# Substitutions in a nanobody against a helix-turn-helix protein

Target, a helix-turn-helix protein: MEIDQILKNKAKDFYYIGERLKKIRKELEENDDTVETKKHSKFSRTNIANALGVDYSTMGNVERGPISVNTIKLIIFYYYLGYNPMWILAPNNDFIDKKNIGGENLVYRTEVQNQYKEMEDNIMLALEVFKKKI

Starting nanobody binder, numbered sequentially along the chain: QVQLVESGGGLVRPGGSLRLSCAASGSLSDFLYVGWYRQAPGKQRELVARITLVGFIGYADSVKGRFTISRDNAKNAVYLQMNSLKPEDTAVYYCNAKKFTGDFPEYWGQGTQVTVSS

A model of the two together, with the target as the first chain:
């Protein structure tokens, strides 16, 4: 989006931000394996609204696209969870990583990958002990 | 009020291992992230490792490959496995968490001493 276009933009031209915030929430609900149903997820619209201290309808408004202070709060909330704010904000995000703005060291490990690394390290330590006995 | 209690610190020889534990009051799902900071004498407190509510993990470059952070939701605990310890790892290690609330307050444990020495 060119600078001249940004200067002419109307509020609706930024509604894609709310749509991306909704996509993140839906993804978190889908991947929340701590609950049997999605509506009980920590990441339901109700639970995120409560966490942010806003009404359920206010959360809905943010996700529909109108920009407000609550839009900023939700972007920051996802930032603390590991999402890249530039992926949310940039009009074209094709080459922007969706997750982890902390650079290389946060993006590459999920809990499963971390558990695998821990097991690998334990195996390597055991092999070093055995090697010394030979 | 959130309470974080660290344990597992101590004296260890170079090349040794320690496992730090951070027990949280309440559920780990109440935190956006939990992590570990350390502070050596005369130095600024520095981030060591962090795990977010959705399982994203970050490490400081100085500990990458040697330290592993993990989470046990059933025990409401976060662990830091520290392998291949060096004298430079000597510090007070603090558990830190940021709560899932409107103001996102941070909480700190009292710290546990790790000393790596011959």
């Amino acid at each position: 989006m060119e600078i001249d276009q940004i200067l002419k933009n109307k509020a609706k031209d930024f509604y894609y931000i709310g749509e991306r915030l909704k996509k993140i929430r839906k993804e978190l609900e889908e991947n929340d394996d701590t609950v049997e149903t999605k509506k009980h997820s920590k990441f339901s619209r109700t639970n995120i609204a409560n966490a942010l201290g806003v009404d359920y309808s206010t959360m809905g408004n943010v996700e529909r696209g109108p920009i407000s202070v609550n839009t900023i709060k939700l972007i920051i909330f996802y930032y603390y969870l590991g999402y890249n704010p530039m992926w949310i904000l940039a009009p074209n995000n094709d080459f922007i990583d969706k997750k982890n703005i902390g650079g290389e060291n946060l993006v590459y490990r999920t809990e499963v990958q971390n558990q695998y690394k821990e097991m690998e390290d334990n195996i390597m330590l055991a092999l070093e002990v055995f090697k010394k006995k030979i | 009020q959130v309470q974080l209690v660290e344990s597992g610190g101590g004296l260890v020889r170079p090349g040794g291992s320690l496992r730090l534990s951070c027990a949280a009051s309440g559920s780990l799902s109440d935190f956006l992230y939990v992590g570990w900071y350390r502070q050596a004498p005369g130095k600024q407190r520095e981030l060591v490792a962090r795990i977010t509510l959705v399982g994203f993990i970050g490490y400081a470059d100085s500990v990458k490959g040697r330290f592993t952070i993990s989470r046990d939701n059933a025990k409401n605990a976060v662990y830091l496995q520290m392998n291949s310890l060096k004298p430079e790892d000597t510090a007070v290690y603090y558990c830190n968490a940021k709560k899932f609330t409107g103001d996102f307050p941070e909480y700190w444990g009292q710290g546990t001493q790790v000393t790596v020495s011959s």

All structures and outcomes here come from computed predictions, and none from measurement.

## Trial 1: L53F

Binder Leu53, in CDR2, rests against target Phe43 and Leu81. Following L53F, predicted affinity decreases relative to the parent, the best design so far, which here is the starting sequence. The variant has no reliable pose to inspect, but an aromatic ring may be a poor fit for the space that leucine fills. Leu53 stays.

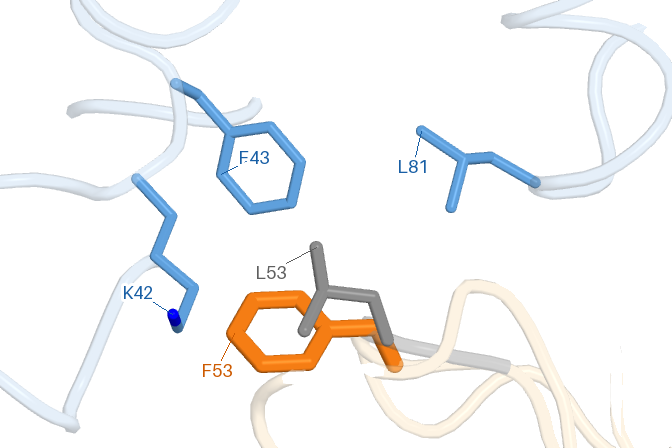
L53F near target Lys42, Phe43 and Leu81, with the old side chain in gray, the new one in orange and target residues in blue. In every panel, a dashed line is a polar contact in that particular model; the text follows the consensus of the predictions, so the two can differ.

## Trial 2: L53P

Proline now replaces the same CDR2 leucine beside target Phe43 and Leu81. The computed verdict on L53P is detrimental, and the parent is kept. The binder cannot be placed with confidence. Proline shortens the side chain's reach and restricts the backbone, so both substitutions suggest that leucine's shape matters.

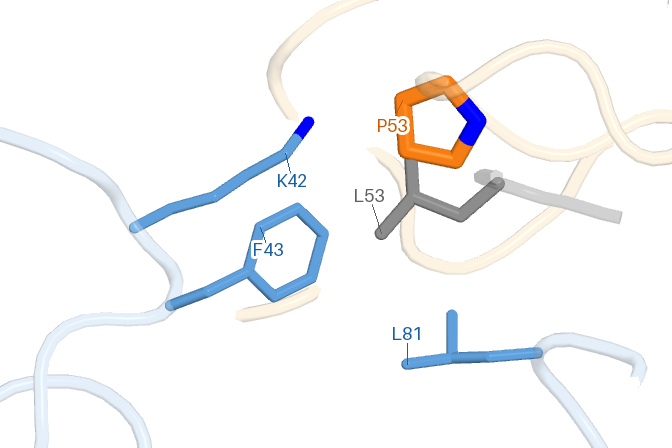
L53P with target Lys42, Phe43 and Leu81.

## Trial 3: L32K

Binder Leu32, in CDR1, lies against Phe77, Tyr80 and Leu81 on a target helix. After L32K, predicted affinity is lower, so Leu32 stays. No dependable pose emerges, though a likely cost is burying a charge against a hydrophobic patch.

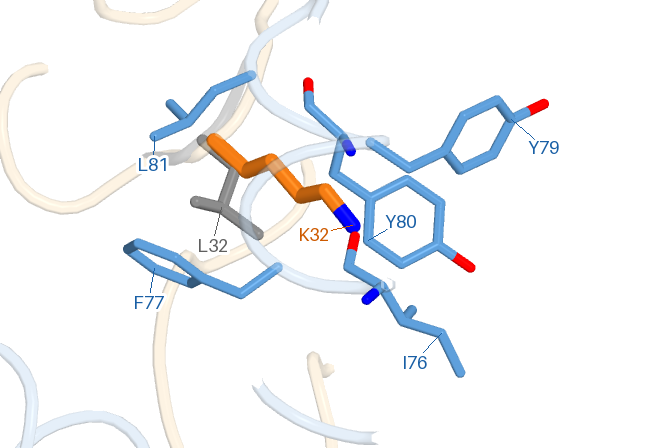
L32K, laid onto the parent's pose, with target Phe77, Tyr80 and Leu81.

## Trial 4: F100I

Binder Phe100, in CDR3, contacts target Ala51 and Phe77, both in helices. Introducing F100I leaves predicted affinity about the same. Isoleucine reaches the same two residues, and binder Leu53 picks up target Lys42. A branched hydrophobic side chain apparently can stand in for the ring, but without a gain the parent keeps Phe100.

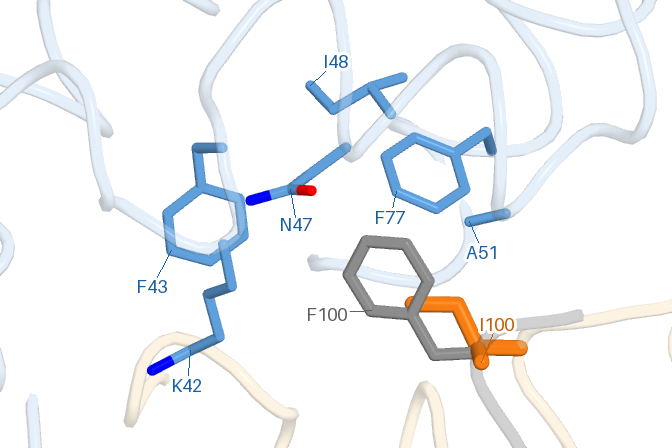
F100I with target Lys42, Phe43, Ala51 and Phe77.

## Trial 5: G58L

Binder Gly58, in CDR2, only grazes Leu106 in a target loop. Predicted affinity decreases following G58L, and glycine is retained. The variant's placement is uncertain. There may be no room for a side chain, or the binder's backbone may need glycine's flexibility.

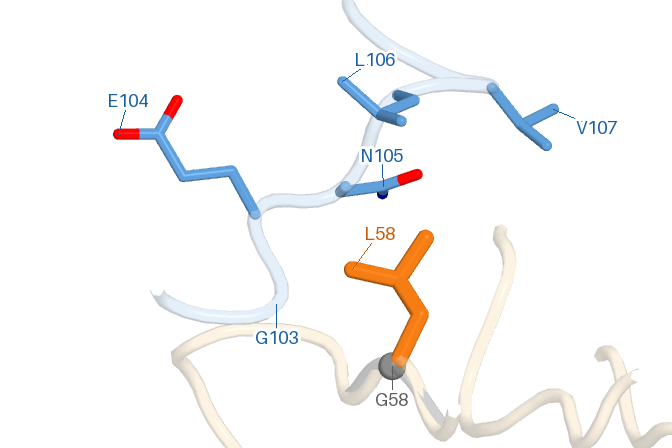
G58L with target Asn105, Leu106 and Val107.

## Trial 6: T52W

Binder Thr52, in CDR2, sits against target Leu81 and hydrogen-bonds to its backbone. The T52W variant is predicted to be detrimental and is set aside. It yields no trustworthy pose, perhaps because the large, rigid indole cannot be accommodated so close to the target backbone.

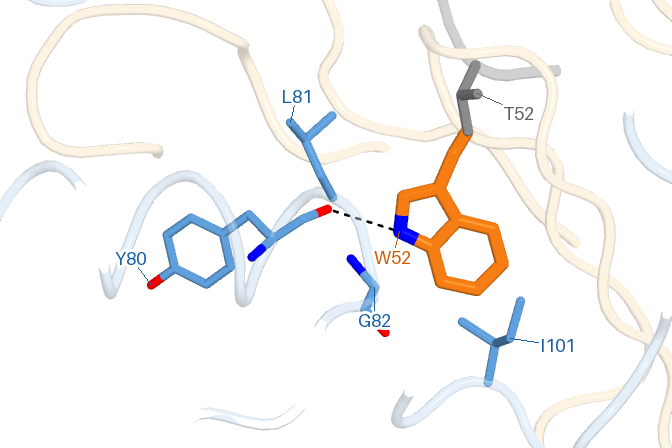
T52W with target Tyr80, Leu81, Gly82 and Ile101.

## Trial 7: V54F

Binder Val54, in CDR2, nestles among target Leu28, Phe43 and Leu81. After V54F, modelled affinity is lower, and Val54 stays. The complex is too uncertain to assign new contacts. Phenylalanine plausibly overfills a hydrophobic site suited to compact valine.

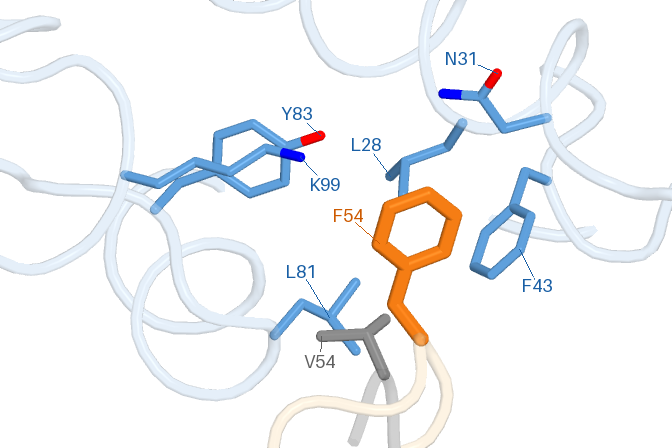
V54F with target Leu28, Phe43, Leu81 and Tyr83.

## Trial 8: S29N

Binder Ser29, in CDR1, makes only marginal contact with Lys42 in a target loop. Introduced into the binder, S29N gives a predicted affinity that is essentially conserved. Asn29 hydrogen-bonds to target Lys42 through its backbone. Such a bond needs no particular side chain, which may explain why asparagine adds little. Ser29 remains.

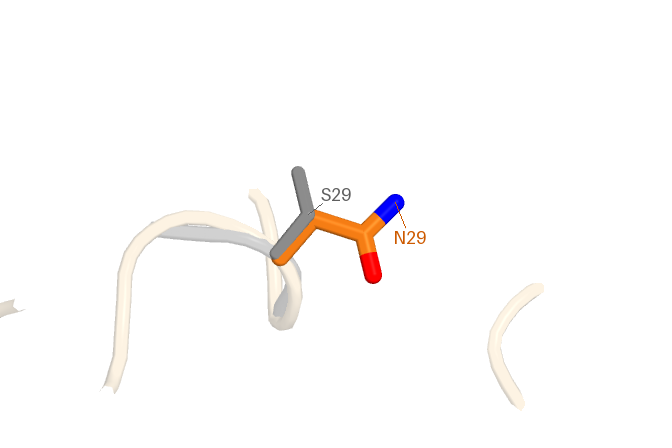
S29N, with the parent laid onto the new pose and no target residue near enough to draw.

## Trial 9: K98I

Binder Lys98, in CDR3, leans on target Tyr80. Following K98I, predicted affinity increases, and the variant becomes the parent.

Ile98 keeps the contact with target Tyr80, probably offering the ring a nonpolar surface without the cost of partly burying a charge. Elsewhere, binder framework residue Thr68 gains contact with target Lys117 and a hydrogen bond to target Asp121, while binder Phe104 loses target Leu52. The benefit therefore may not be wholly local.

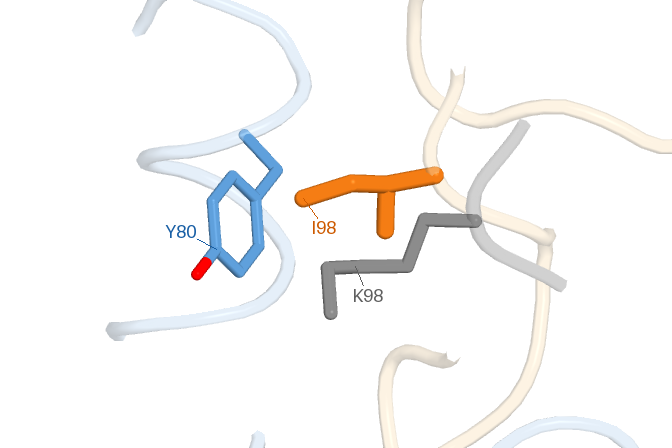
K98I with target Tyr80.

## Trial 10: F56M

In the new parent, CDR2 residue Phe56 touches target Gly82, Tyr83, Lys99 and Tyr108. The computed verdict on F56M is inconsequential, so the parent stands. Met56 keeps the first three partners and exchanges target Tyr108 for Ile101. Its flexible nonpolar chain seems to cover this largely loop-built surface about as well as the ring.

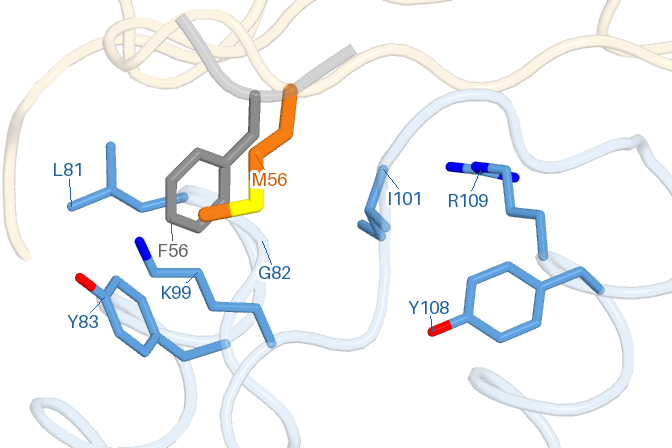
F56M with target Gly82, Tyr83, Lys99, Ile101 and Tyr108.

## Trial 11: F56W

Tryptophan next replaces binder Phe56, which contacts target Gly82, Tyr83, Lys99 and Tyr108. After F56W, predicted affinity is higher, and the substitution is carried forward with K98I.

Trp56 holds target Gly82, Tyr83 and Lys99 but not Tyr108, and binder Thr68 loses its links to target Lys117 and Asp121. The broader ring may fit the remaining partners more snugly, but the contacts alone do not explain the gain.

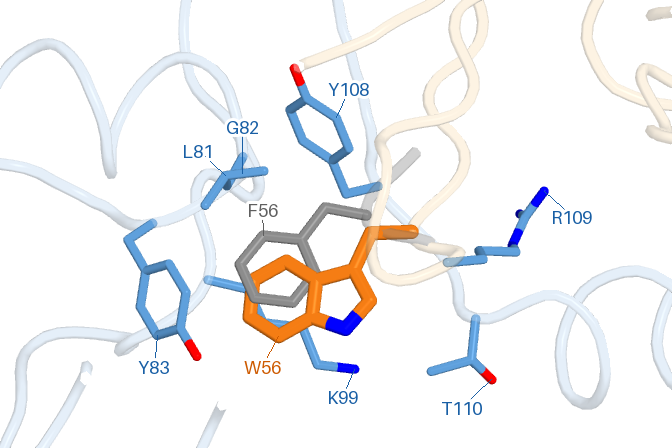
F56W with target Gly82, Tyr83, Lys99 and Tyr108.

## Trial 12: W56L

Binder Trp56 now lies over target Gly82, Tyr83 and Lys99. Introducing W56L roughly conserves predicted affinity, and Trp56 stays. Leucine keeps target Gly82 and Lys99 while giving up Tyr83. The position appears to accept varied hydrophobic side chains, with no simple dependence on size or aromaticity.

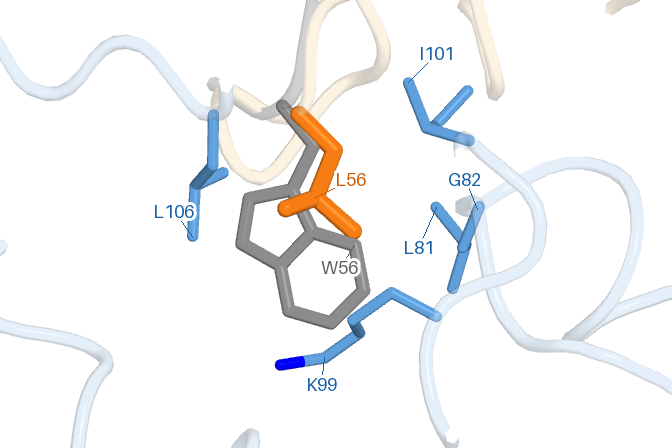
W56L, with the parent laid onto the new pose, near target Gly82, Lys99 and Ile101.

## Trial 13: T101S

Binder Thr101, in CDR3, just brushes target Ala51. Relative to the parent, predicted affinity increases following T101S, which is adopted. Ser101 makes only faint contact with target Ala51 and Phe77, too little to account for the result. Removing threonine's methyl group might let the loop settle more comfortably.

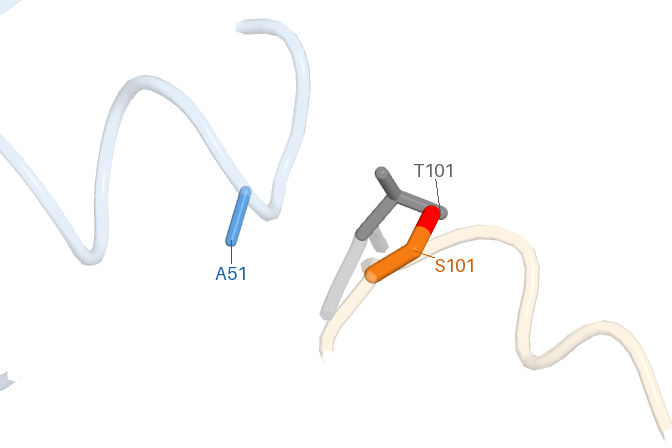
T101S with target Ala51.

## Trial 14: T52M

Binder Thr52 in CDR2 still touches target Leu81 and hydrogen-bonds to its backbone. The T52M variant is predicted to be neutral, and Thr52 is kept.

Met52 loses the hydrogen bond but contacts target Leu81, Gly82 and Tyr108, while binder Leu53 loses target Leu81. Wider packing may offset these losses. The bond thus looks replaceable, which points to bulk and rigidity as tryptophan's likelier problem here.

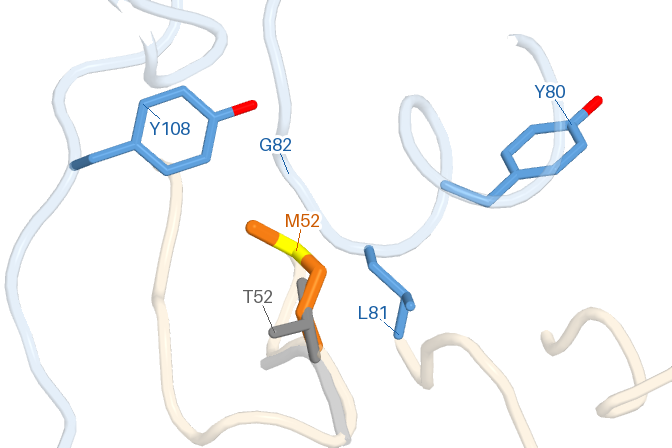
T52M with target Tyr80, Leu81, Gly82 and Tyr108.

## Trial 15: K99G

The binder's own Lys99, in CDR3, has no consistent contact with the target. After K99G, computed affinity is higher, and this variant becomes the parent.

Gly99 has no stable target partner either, but the pose shifts. Binder Asp30 forms a salt bridge with target Lys42, and binder Trp56 reaches target Ile101. The effect is probably indirect, with added flexibility or the removal of a charge allowing the binder to seat differently.

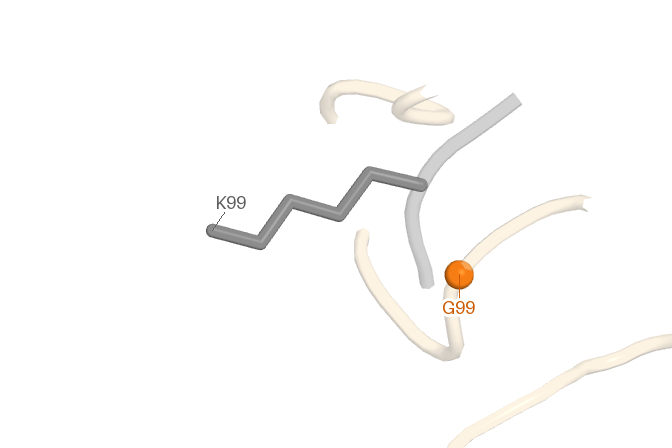
K99G, with no target residue near enough to draw.

## Trial 16: G102V

Binder Gly102, in CDR3, shares a backbone-to-backbone hydrogen bond with target Ala51. Introduced into the parent, G102V compromises predicted affinity, so glycine stays.

Val102 preserves the bond and adds contact with target Leu52, while the binder moves and its Val54 meets target Leu28. These added contacts do not explain the decline. Branched valine may strain a loop conformation that glycine adopts easily.

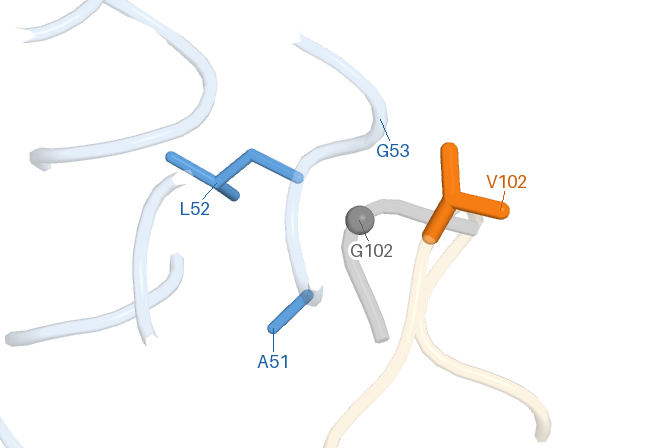
G102V, with the parent laid onto the new pose, near target Ala51, Leu52 and Gly53.

## Trial 17: F104W

Binder Phe104, in CDR3, lies along a target helix, touching Lys73, Ile76, Phe77 and Tyr80. Following F104W, predicted affinity decreases, and the parent is unchanged. Trp104 touches the same residues, but the binder is repositioned. The larger ring may keep those partners only at the expense of the overall fit.

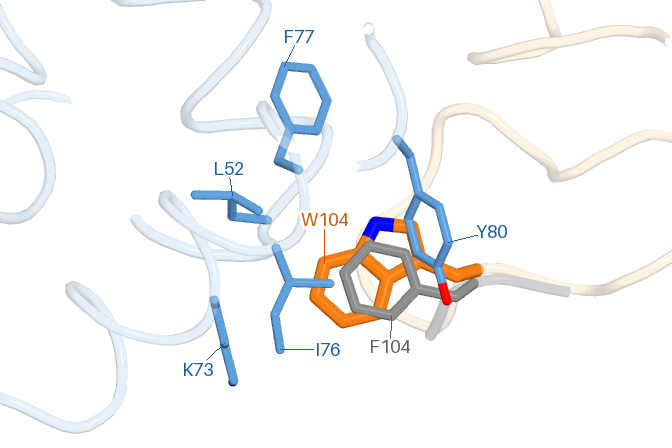
F104W, with the parent laid onto the new pose, near target Lys73, Ile76, Phe77 and Tyr80.

## Trial 18: F104T

Small, polar threonine now replaces binder Phe104 against target Lys73, Ile76, Phe77 and Tyr80. The computed verdict on F104T is detrimental, and Phe104 stays.

Thr104 retains only target Tyr80, and the pose changes. Binder Asp103 gains a backbone hydrogen bond with target Ala51 and a salt bridge with target Lys73. Target Lys42 gains contact with binder Leu53 but loses its salt bridge to binder Asp30. The new interactions apparently cannot make up for those lost, and both substitutions at this position suggest that phenylalanine is well sized for the helix face.

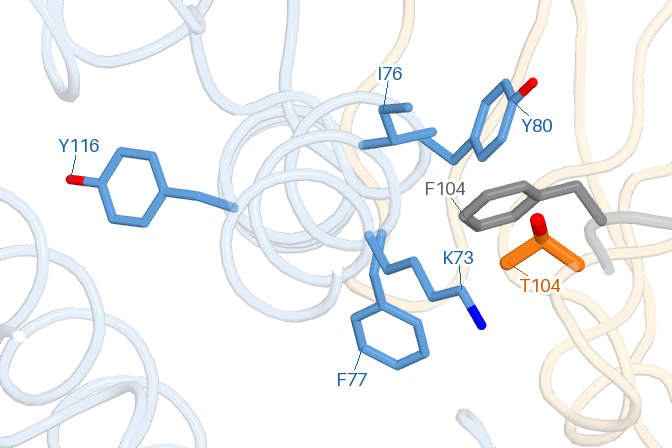
F104T with target Lys73, Ile76, Phe77 and Tyr80.

## The design with F56W, K98I, K99G and T101S

The best design overall carries these four substitutions: QVQLVESGGGLVRPGGSLRLSCAASGSLSDFLYVGWYRQAPGKQRELVARITLVGWIGYADSVKGRFTISRDNAKNAVYLQMNSLKPEDTAVYYCNAIGFSGDFPEYWGQGTQVTVSS

It is predicted to bind far better than the starting nanobody, and its interface is modelled with confidence.

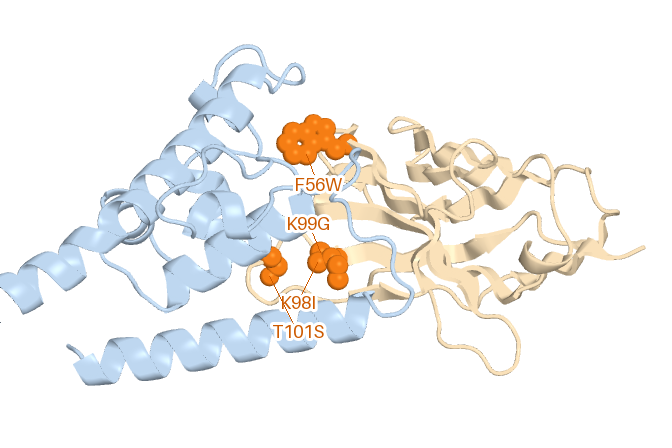
The whole final complex, with the target in pale blue, the binder in pale orange and side chains that differ from the start as orange spheres.

## What this target wants from a binder

The predictions favor hydrophobic coverage of the target helix bearing Phe77, Tyr80 and Leu81. Binder Leu32, Tyr33, Ile98, Phe100 and Phe104 supply it. Nonpolar side chains are preferred to lysine at binder positions 32 and 98, position 100 accepts phenylalanine or isoleucine, and position 104 favors phenylalanine over tryptophan or threonine.

In CDR2, the predictions favor aliphatic Leu53 and Val54 against target Phe43. Binder position 56 is more permissive: tryptophan improves on phenylalanine over target Gly82, Tyr83 and Lys99, and leucine does about as well as tryptophan. Binder position 52 accepts either hydrogen-bonding threonine or flexible methionine beside target Leu81.

The modelled polar contacts also include binder Ser29 and Asp30 with target Lys42, and the backbone of binder Gly102 with that of target Ala51. Small residues are favored where the binder's side chains make little contact, namely glycine at 58, 99 and 102 and serine at 101. The changes to avoid, according to the predictions, are aromatic rings at binder positions 52 to 54, proline at 53, larger side chains in place of Gly58 or Gly102, and lysine against the target's hydrophobic patch.